# An antibody interface on the MTTase N-terminal domain

The target is the MTTase N-terminal domain of tRNA-2-methylthio-N(6)-dimethylallyladenosine synthase from Ehrlichia chaffeensis.

Target sequence: QGLYIKSYGCQMNVYDSLIMENIIKPLGFTVVNEPSEANIVILNTCHIREKASEKLYSELGKMRKIQETKDLTIVVAGCVAQAEGEQIFARAPFVDIVVGPQSIHTLPELIIKARR

Starting antibody Fv, numbered sequentially along each chain: VH: EVQLQESGPSLVKPSQTLSLTCSVTGDLMRSDLISWIRKFPGNKLEYMGYISSTDRTYYHPSLKSRISITRDTSKNQYYLQLNSVTTEDTATYYCASGNLRVWGAGTTVTVSS VL: DIVLTQSPATLSVTPGDSVSLSCRASQSIDEYLHWYQQKSHESPRLLIKYASESVSGIPSRFSGSGSGTDFTLSINSVETEDFGMYFCQQDFPIPYTFGGGTKLEIK

Predicted complex (target, then binder):
Amino acid sequence: QGLYIKSYGCQMNVYDSLIMENIIKPLGFTVVNEPSEANIVILNTCHIREKASEKLYSELGKMRKIQETKDLTIVVAGCVAQAEGEQIFARAPFVDIVVGPQSIHTLPELIIKARR
Amino acid sequence: EVQLQESGPSLVKPSQTLSLTCSVTGDLMRSDLISWIRKFPGNKLEYMGYISSTDRTYYHPSLKSRISITRDTSKNQYYLQLNSVTTEDTATYYCASGNLRVWGAGTTVTVSS
Amino acid sequence: DIVLTQSPATLSVTPGDSVSLSCRASQSIDEYLHWYQQKSHESPRLLIKYASESVSGIPSRFSGSGSGTDFTLSINSVETEDFGMYFCQQDFPIPYTFGGGTKLEIK
Repeated sequence: QGLYIKSYGCQMNVYDSLIMENIIKPLGFTVVNEPSEANIVILNTCHIREKASEKLYSELGKMRKIQETKDLTIVVAGCVAQAEGEQIFARAPFVDIVVGPQSIHTLPELIIKARR
Repeated sequence: EVQLQESGPSLVKPSQTLSLTCSVTGDLMRSDLISWIRKFPGNKLEYMGYISSTDRTYYHPSLKSRISITRDTSKNQYYLQLNSVTTEDTATYYCASGNLRVWGAGTTVTVSS
Repeated sequence: DIVLTQSPATLSVTPGDSVSLSCRASQSIDEYLHWYQQKSHESPRLLIKYASESVSGIPSRFSGSGSGTDFTLSINSVETEDFGMYFCQQDFPIPYTFGGGTKLEIK
């Protein structure tokens, strides 16, 4: 079971990505370097620049194509997740989980529920 | 392989509620959405909305006050309810899954007194 | 909502002709444009996904091109079984929207 995390923007996202790796690995996942090898993809974004949202949706489009051919759980995390919240689901209904920075510790539970 | 089949009344009177069922056979991927789409006379298609595997719903804004999409996972059935219909709701109604890759056969509903 | 404008509304051809159907989006939708065929009393059938990707079971005479706002479905050497309605559909973002259709009829 593969885990792919892609972080955008600020240095805080790198730290959050390490936390997410550590809390998700006990569920039986191994970090992979390509989204095509993953069963969970996390797009960890920081809403620092005006174009951050459009970059997120561009990357989500790529993940959607992979999801069509394999079992892939798509997670949006970080500042954009906090700022846009449920609107991410409206624009990208194929996203499974949206989690803000204050809630990253709930990810293992959310992943279990989304994958049951 | 997934198969979808719509069922419900073919005739509904104005001001009544249109209720349709989508019966699914085969296995949906857990991330699949079930969507409802209708085709009007004149071949115009309108996306109505979806329901997700976690009961998250989306409704087209033009229908938001009148539409409800629900499901019963024990029966593998999905339901469309459209309140206060008018003759403008006469259409062929479809359910679809897999980002509209798999469609039901469609059921034609006429709204007439 | 993203408006998809299809042209022409009707296209009359002789079997063996090659034709192109147009779909124009009101704003960029990158490659998230799909083409469907619908014959009378049938459900839509997916022909081309993501503007240009082939679909298993669809004859190779169907091909797609374009990105952004301008998209084309091409049918090389039309056969009598090809007549019917053709729709484009976009699916990023929601709500998903459809073009008004092109009727392909045999001259």

Every structure and binding outcome here is a computed prediction, not an experimental measurement.

## Around target P93 and D71

Light Y96, in CDR3, only grazes target R64 and P93. What happens when Y96F removes its hydroxyl?

The design ranks far worse, and the starting antibody remains the incumbent, the best design so far. No reliable binding pose emerges. The hydroxyl may help organize the loop, although the sparse contacts of tyrosine do not explain so large an effect.

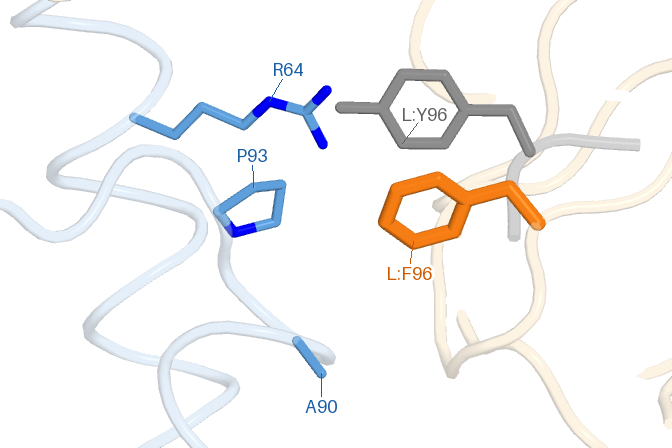
Light Y96F beside target R64, A90 and P93, with the old side chain gray, the new one orange and target residues blue, as in all close-ups. These views use one predicted model apiece and draw its polar contacts as dashes; the text counts only contacts that most of the models share.

Heavy M29, in CDR1, rests against target K70, in a loop just beyond a helix. How does M29F fare?

Predicted affinity rises, and this design becomes the incumbent. Phenylalanine covers target T69, K70 and D71, while heavy R30 and S53 gain hydrogen bonds to target D71 and D96. A broad, rigid ring probably fits this loop better than flexible methionine, outweighing losses elsewhere that include the salt bridge from light E31 to target K65.

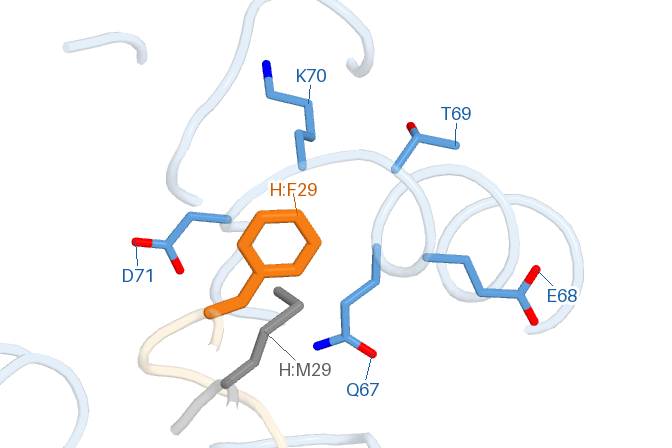
Heavy M29F with target residues Q67 through D71.

In this incumbent, light Y96 lies against target P93. What does Y96W do?

It is expected to enhance affinity and is carried forward. Tryptophan keeps the proline contact, although light I94 loses its own. Aromatic faces suit proline rings, but phenylalanine is aromatic too, so greater size or a polar group on the ring may be what matters. The contacts do not distinguish these possibilities.

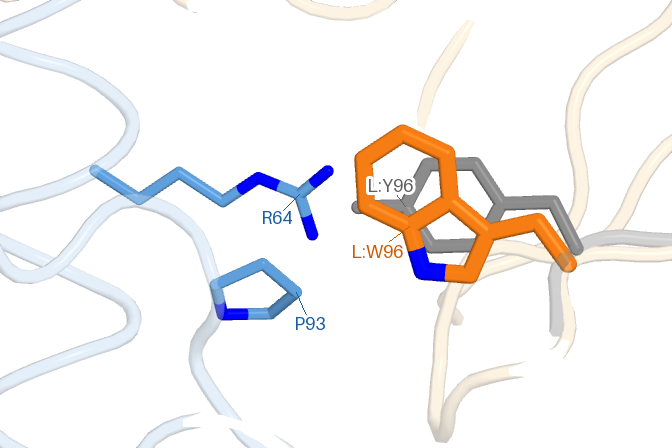
Light Y96W with target R64 and P93.

Heavy R30 forms a salt bridge with target D71 and hydrogen bonds to the backbone of R115, despite their like charges. Heavy R56, in CDR2, leans on target F89 and hydrogen bonds to the backbone of P93 and V95. What follows from R30D with R56W?

Predicted affinity falls sharply, and the incumbent stays. The pair yields no dependable pose. Aspartate would put negative charge beside target D71, and tryptophan cannot reproduce arginine's spread of hydrogen bonds. Either replacement, or both, could be responsible.

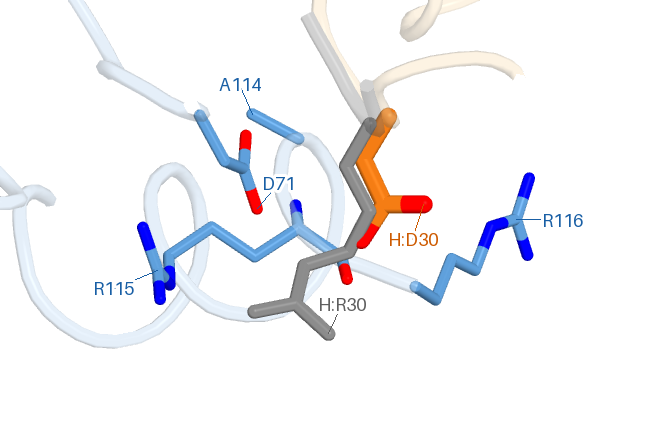
Heavy R30D with target D71, A114, R115 and R116.

In light CDR3, P93 just reaches target A90, while I94 sits against that alanine and shares a backbone hydrogen bond with it. How do P93Y and I94L fare together?

The pair ranks better and becomes the incumbent. Tyrosine lies along target A90 and R91, and leucine keeps the backbone bond while also reaching target P93. Heavy N99 gains a hydrogen bond to target R64, and heavy S53 loses its bond to target D96. Fuller coverage of this helix end is a plausible reason, but the credit belongs to the pair.

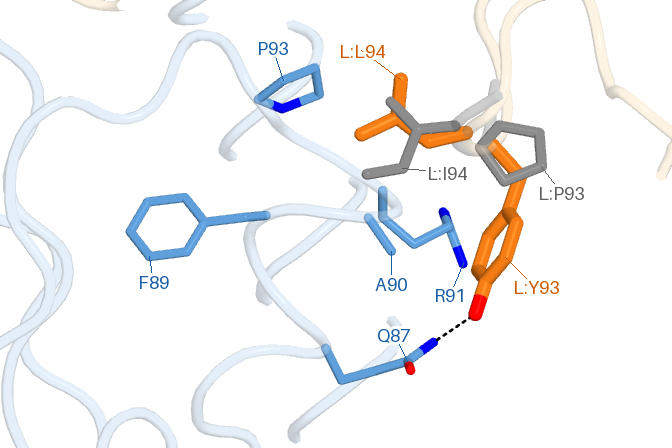
Light P93Y and I94L with target Q87, F89, A90, R91 and P93.

## Around target K70, R64 and A90

Heavy F29 covers target T69, K70 and D71, and heavy N99, in CDR3, hydrogen bonds to target R64 and E68. What is the effect of F29V with N99G?

They are expected to reduce affinity greatly, and neither is kept. Neither smaller residue holds a consistent contact. The antibody shifts, drawing heavy R30 away from target D71 and R115 and making new bonds around target E86, F89 and A90. Removing a ring and a polar anchor together probably loosens the original fit.

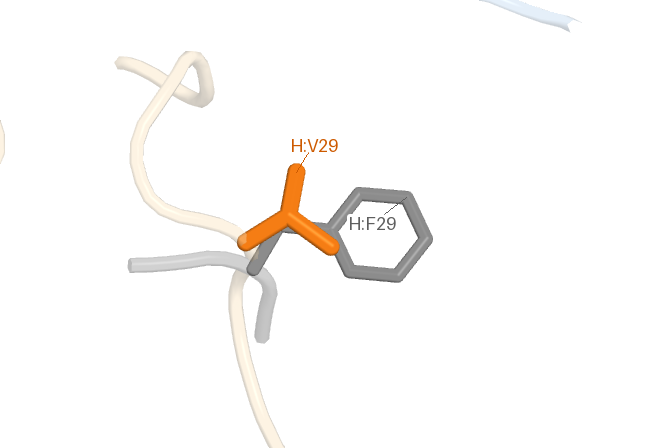
Heavy F29V, with the earlier binder superimposed on the new pose and no target residue near enough to draw.

Heavy S53, in CDR2, brushes target D96 and A114. Light D91, in CDR3, lies against target R64 and forms a salt bridge with it. What do S53A and D91P do together?

Predicted affinity is about unchanged, so the incumbent stands. Alanine still skims target A114, and light P91 makes a backbone hydrogen bond to target R64. The salt bridge disappears, as does that between heavy R101 and target E68. These charge pairs seem dispensable here, though the replacements could be offsetting each other.

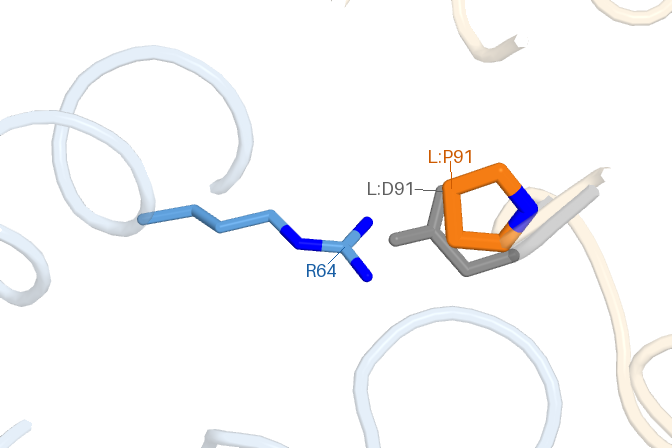
Light D91P with target R64.

Heavy F29 and R30 both meet target D71, with the ring also reaching T69 and K70 and the arginine reaching R115. What comes of F29D with R30H?

The design ranks worse and is set aside. Histidine touches and hydrogen bonds to target D71 and R115, but the salt bridge is gone. Aspartate gives up the ring's coverage and brings like charge close to target D71. That repulsion and the lost packing are likely costs, although histidine's share cannot be separated.

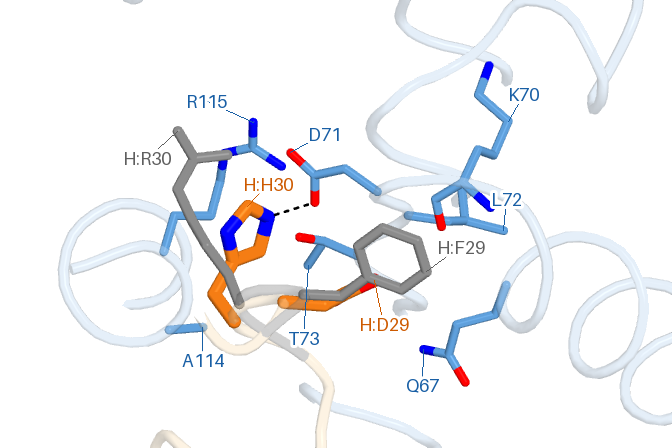
Heavy F29D and R30H with target Q67, K70, D71, L72, T73, A114 and R115.

Light L94 nestles against target A90 and P93 and makes a backbone hydrogen bond with A90. How does L94S fare?

Predicted affinity falls steeply, leaving leucine in place. Serine hydrogen bonds to the backbone of target A90 but loses the nonpolar contacts. Farther away, heavy F29 and R30 lose packing against target D71. This patch appears to need hydrophobic bulk, which leucine and the original isoleucine both supply.

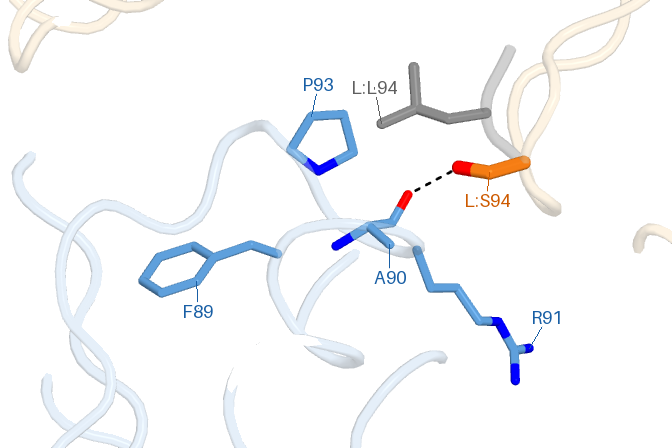
Light L94S with target F89, A90, R91 and P93.

Heavy F29 spans target T69 through D71, while heavy L33, also in CDR1, touches target P93. What happens with F29I and L33Y?

The pair ranks far worse and is dropped. Tyrosine maintains the proline contact, but isoleucine finds no lasting partner. As with valine, a side chain branched near the backbone may lack the shape to reach the target loop. Neither of those replacements is tested alone, however, and tyrosine may contribute here.

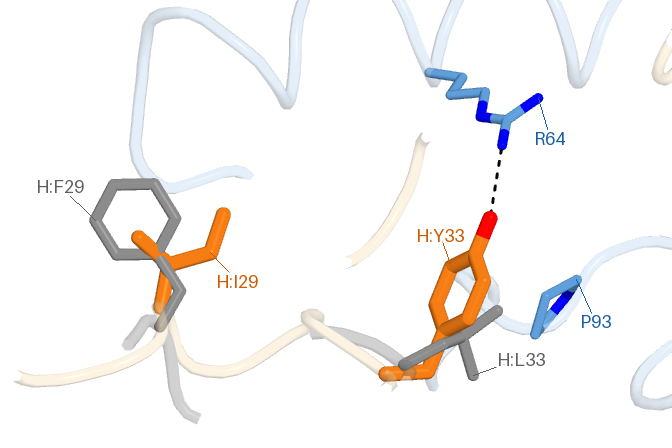
Heavy F29I and L33Y with target R64 and P93, the earlier binder superimposed on the new pose.

## Around target E68 and F89

Heavy R101, in CDR3, forms a salt bridge with target E68. What does R101L do?

It ranks about level with the incumbent, which is retained. Leucine rests against the glutamate, while hydrogen bonds appear from heavy S53 to target D96 and from light Y50 to target R64. An exposed salt bridge often gains little over contact with water, so these new interactions may be enough to compensate.

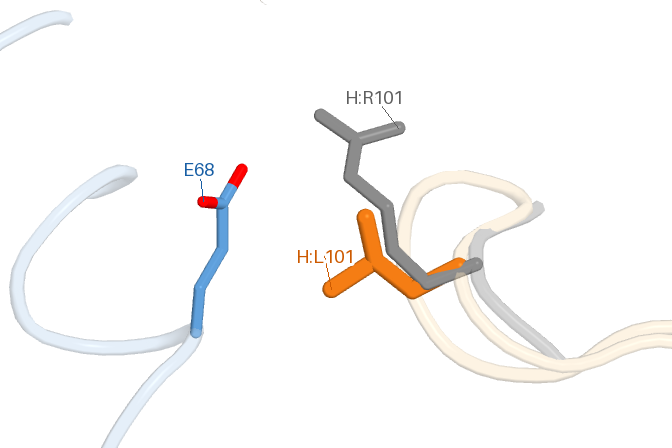
Heavy R101L with target E68.

Heavy R56 contacts target F89 and bonds to the backbone of P93 and V95. Light K49, in the framework, is at the fringe of target E68. How do R56L and K49H fare?

Together they are expected to reduce affinity substantially, and the incumbent holds. Leucine keeps the F89 contact without the backbone bonds, and histidine remains marginal. Heavy F29 and R30 also lose some contacts. The missing arginine bonds are a plausible cause, consistent with the trial containing R56W, but neither trial isolates this position.

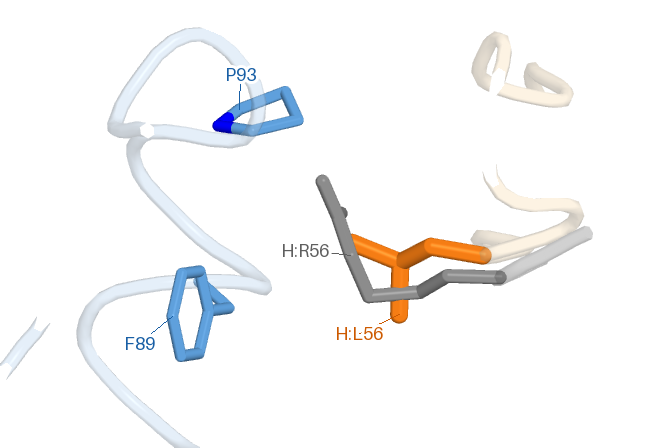
Heavy R56L with target F89 and P93, the earlier binder superimposed on the new pose.

Heavy L33 touches target P93, and light Y93 lies along target A90 and R91. What follows from L33F with Y93N?

Predicted affinity falls, so both are discarded. Phenylalanine reaches target F94 as well as P93, whereas asparagine keeps R91 but loses A90. The small polar residue may cover the helix end too poorly, or the added ring may fit awkwardly despite its extra contact.

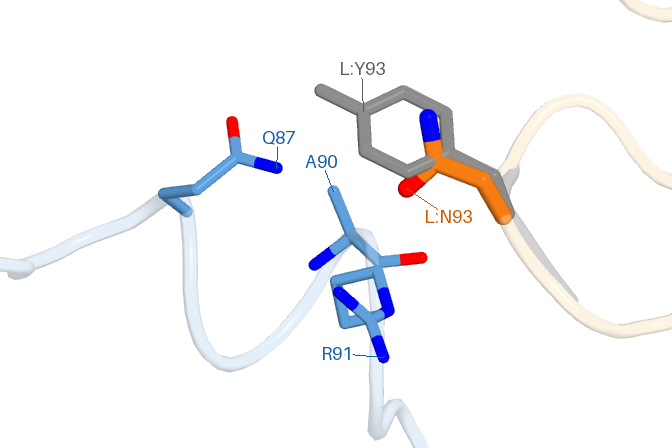
Light Y93N with target Q87, A90 and R91.

## Around target G61, R91 and T69

Light Y32, in CDR1, has only glancing contact with target G61 and R64. What is the effect of Y32L?

Predicted affinity holds roughly steady, and the incumbent is unchanged. Leucine just brushes target R64, and heavy S53 gains a hydrogen bond to target D96. The ring probably contributes little at this edge of the interface.

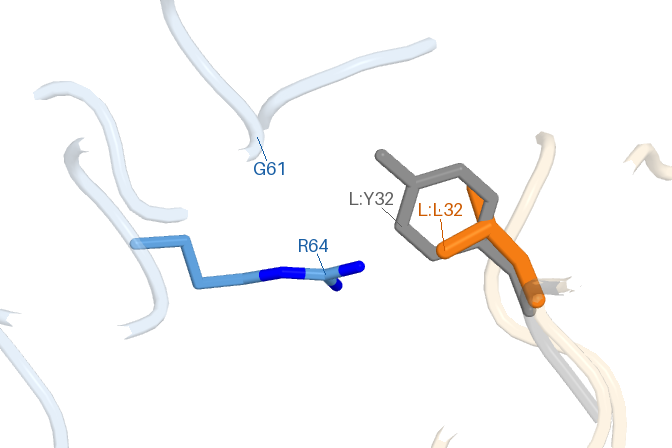
Light Y32L with target G61 and R64.

Light F92, in CDR3, presses against target R91. How does F92V fare?

It ranks far worse, and phenylalanine stays. Valine scarcely reaches the arginine, and light Y93 loses target A90. The links from heavy N99 to target R64 and heavy R101 to target E68 also vanish. An aromatic face suits arginine's long, flat-ended side chain, and this ring may also brace neighboring contacts.

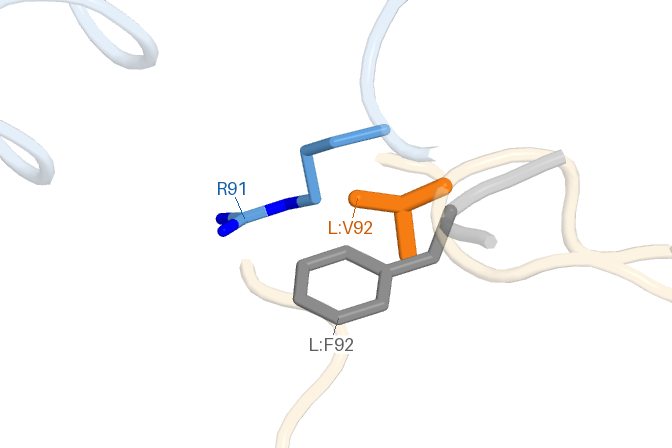
Light F92V with target R91.

Next door, light Y93 covers target A90 and R91. What happens with Y93L?

No appreciable change in affinity is expected, and tyrosine is retained. Leucine touches the same residues. Position 93 therefore seems to need enough nonpolar surface to cover them, without requiring a ring. That reading also fits the designs with proline or asparagine, although each differs at another position too.

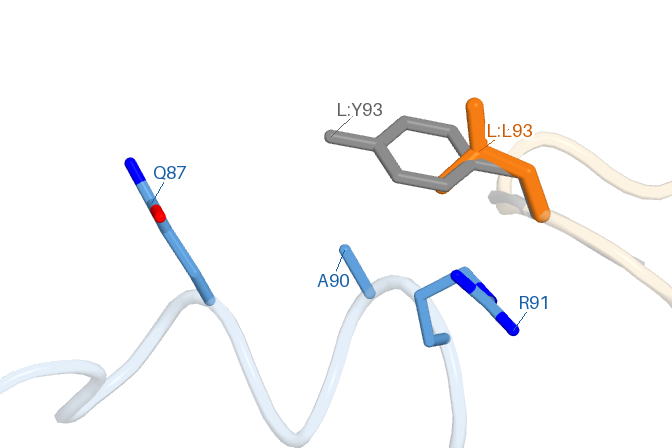
Light Y93L with target Q87, A90 and R91.

Heavy F29 lies across target T69, K70 and D71. What does adding a hydroxyl through F29Y do?

The design ranks about the same and does not displace the incumbent. Tyrosine preserves the packing and adds a hydrogen bond to the backbone of target T69. The ring probably supplies most of the benefit, with the new bond merely repaying the cost of taking the hydroxyl out of water.

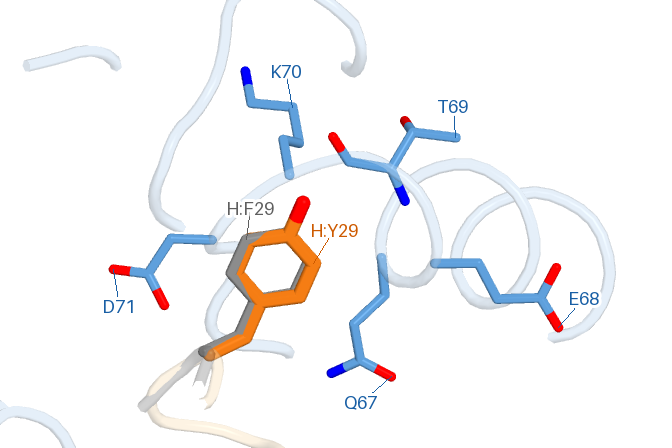
Heavy F29Y with target residues Q67 through D71.

Light Y50, in CDR2, rests on target K65 and E68 and hydrogen bonds to E68. What comes of Y50Q?

Predicted affinity falls markedly, and the replacement is not kept. Glutamine only skims target G61 and K65. The antibody moves, gaining bonds to target S58 and A90 while heavy F29 loses its hold on the target loop. Tyrosine's combination of a flat surface and a well-placed hydroxyl probably helps set the orientation of the whole Fv.

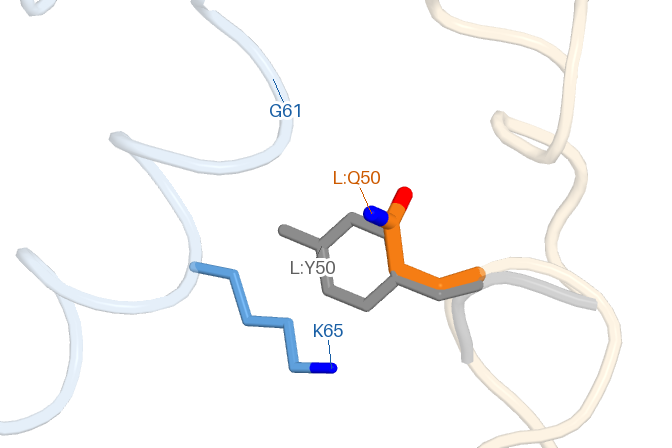
Light Y50Q with target G61 and K65, the earlier binder superimposed on the new pose.

## What this target wants from a binder

The best design carries heavy M29F and light P93Y, I94L and Y96W. It ranks far better than the starting antibody, and its interface is predicted with confidence.

Final sequence: VH: EVQLQESGPSLVKPSQTLSLTCSVTGDLFRSDLISWIRKFPGNKLEYMGYISSTDRTYYHPSLKSRISITRDTSKNQYYLQLNSVTTEDTATYYCASGNLRVWGAGTTVTVSS VL: DIVLTQSPATLSVTPGDSVSLSCRASQSIDEYLHWYQQKSHESPRLLIKYASESVSGIPSRFSGSGSGTDFTLSINSVETEDFGMYFCQQDFYLPWTFGGGTKLEIK

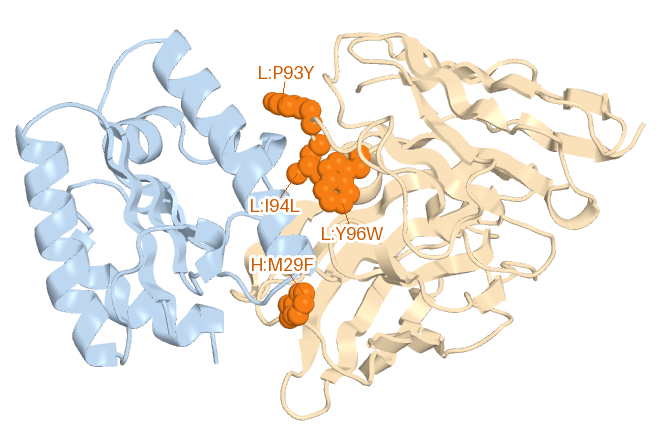
The whole final complex, with the target pale blue, the binder pale orange and side chains that differ from the start as orange spheres.

The predictions favor an aromatic ring at heavy 29, either phenylalanine or tyrosine, across target T69 through D71. Around target A90, R91 and P93, they favor a well-filled light CDR3: phenylalanine at 92, tyrosine or leucine at 93, hydrophobic leucine at 94 and tryptophan at 96. Light Y50 supplies both packing and a hydrogen bond on the target helix bearing K65 and E68.

The modelled polar anchors include heavy R30 at target D71, heavy R56 at the backbone of target P93 and V95, and heavy N99 at target R64 and E68. The predictions favor keeping them, with the caution that each is changed only in a pair. Light 32 and heavy 101 tolerate leucine, and heavy S53A with light D91P is also neutral, so not every salt bridge appears necessary.

The predictions disfavor shrinking light 50, 92 or 94 and placing phenylalanine at light 96. On the weaker evidence of paired replacements, they also argue against valine or isoleucine at heavy 29, aromatic rings at heavy 33, and negative charge facing target D71.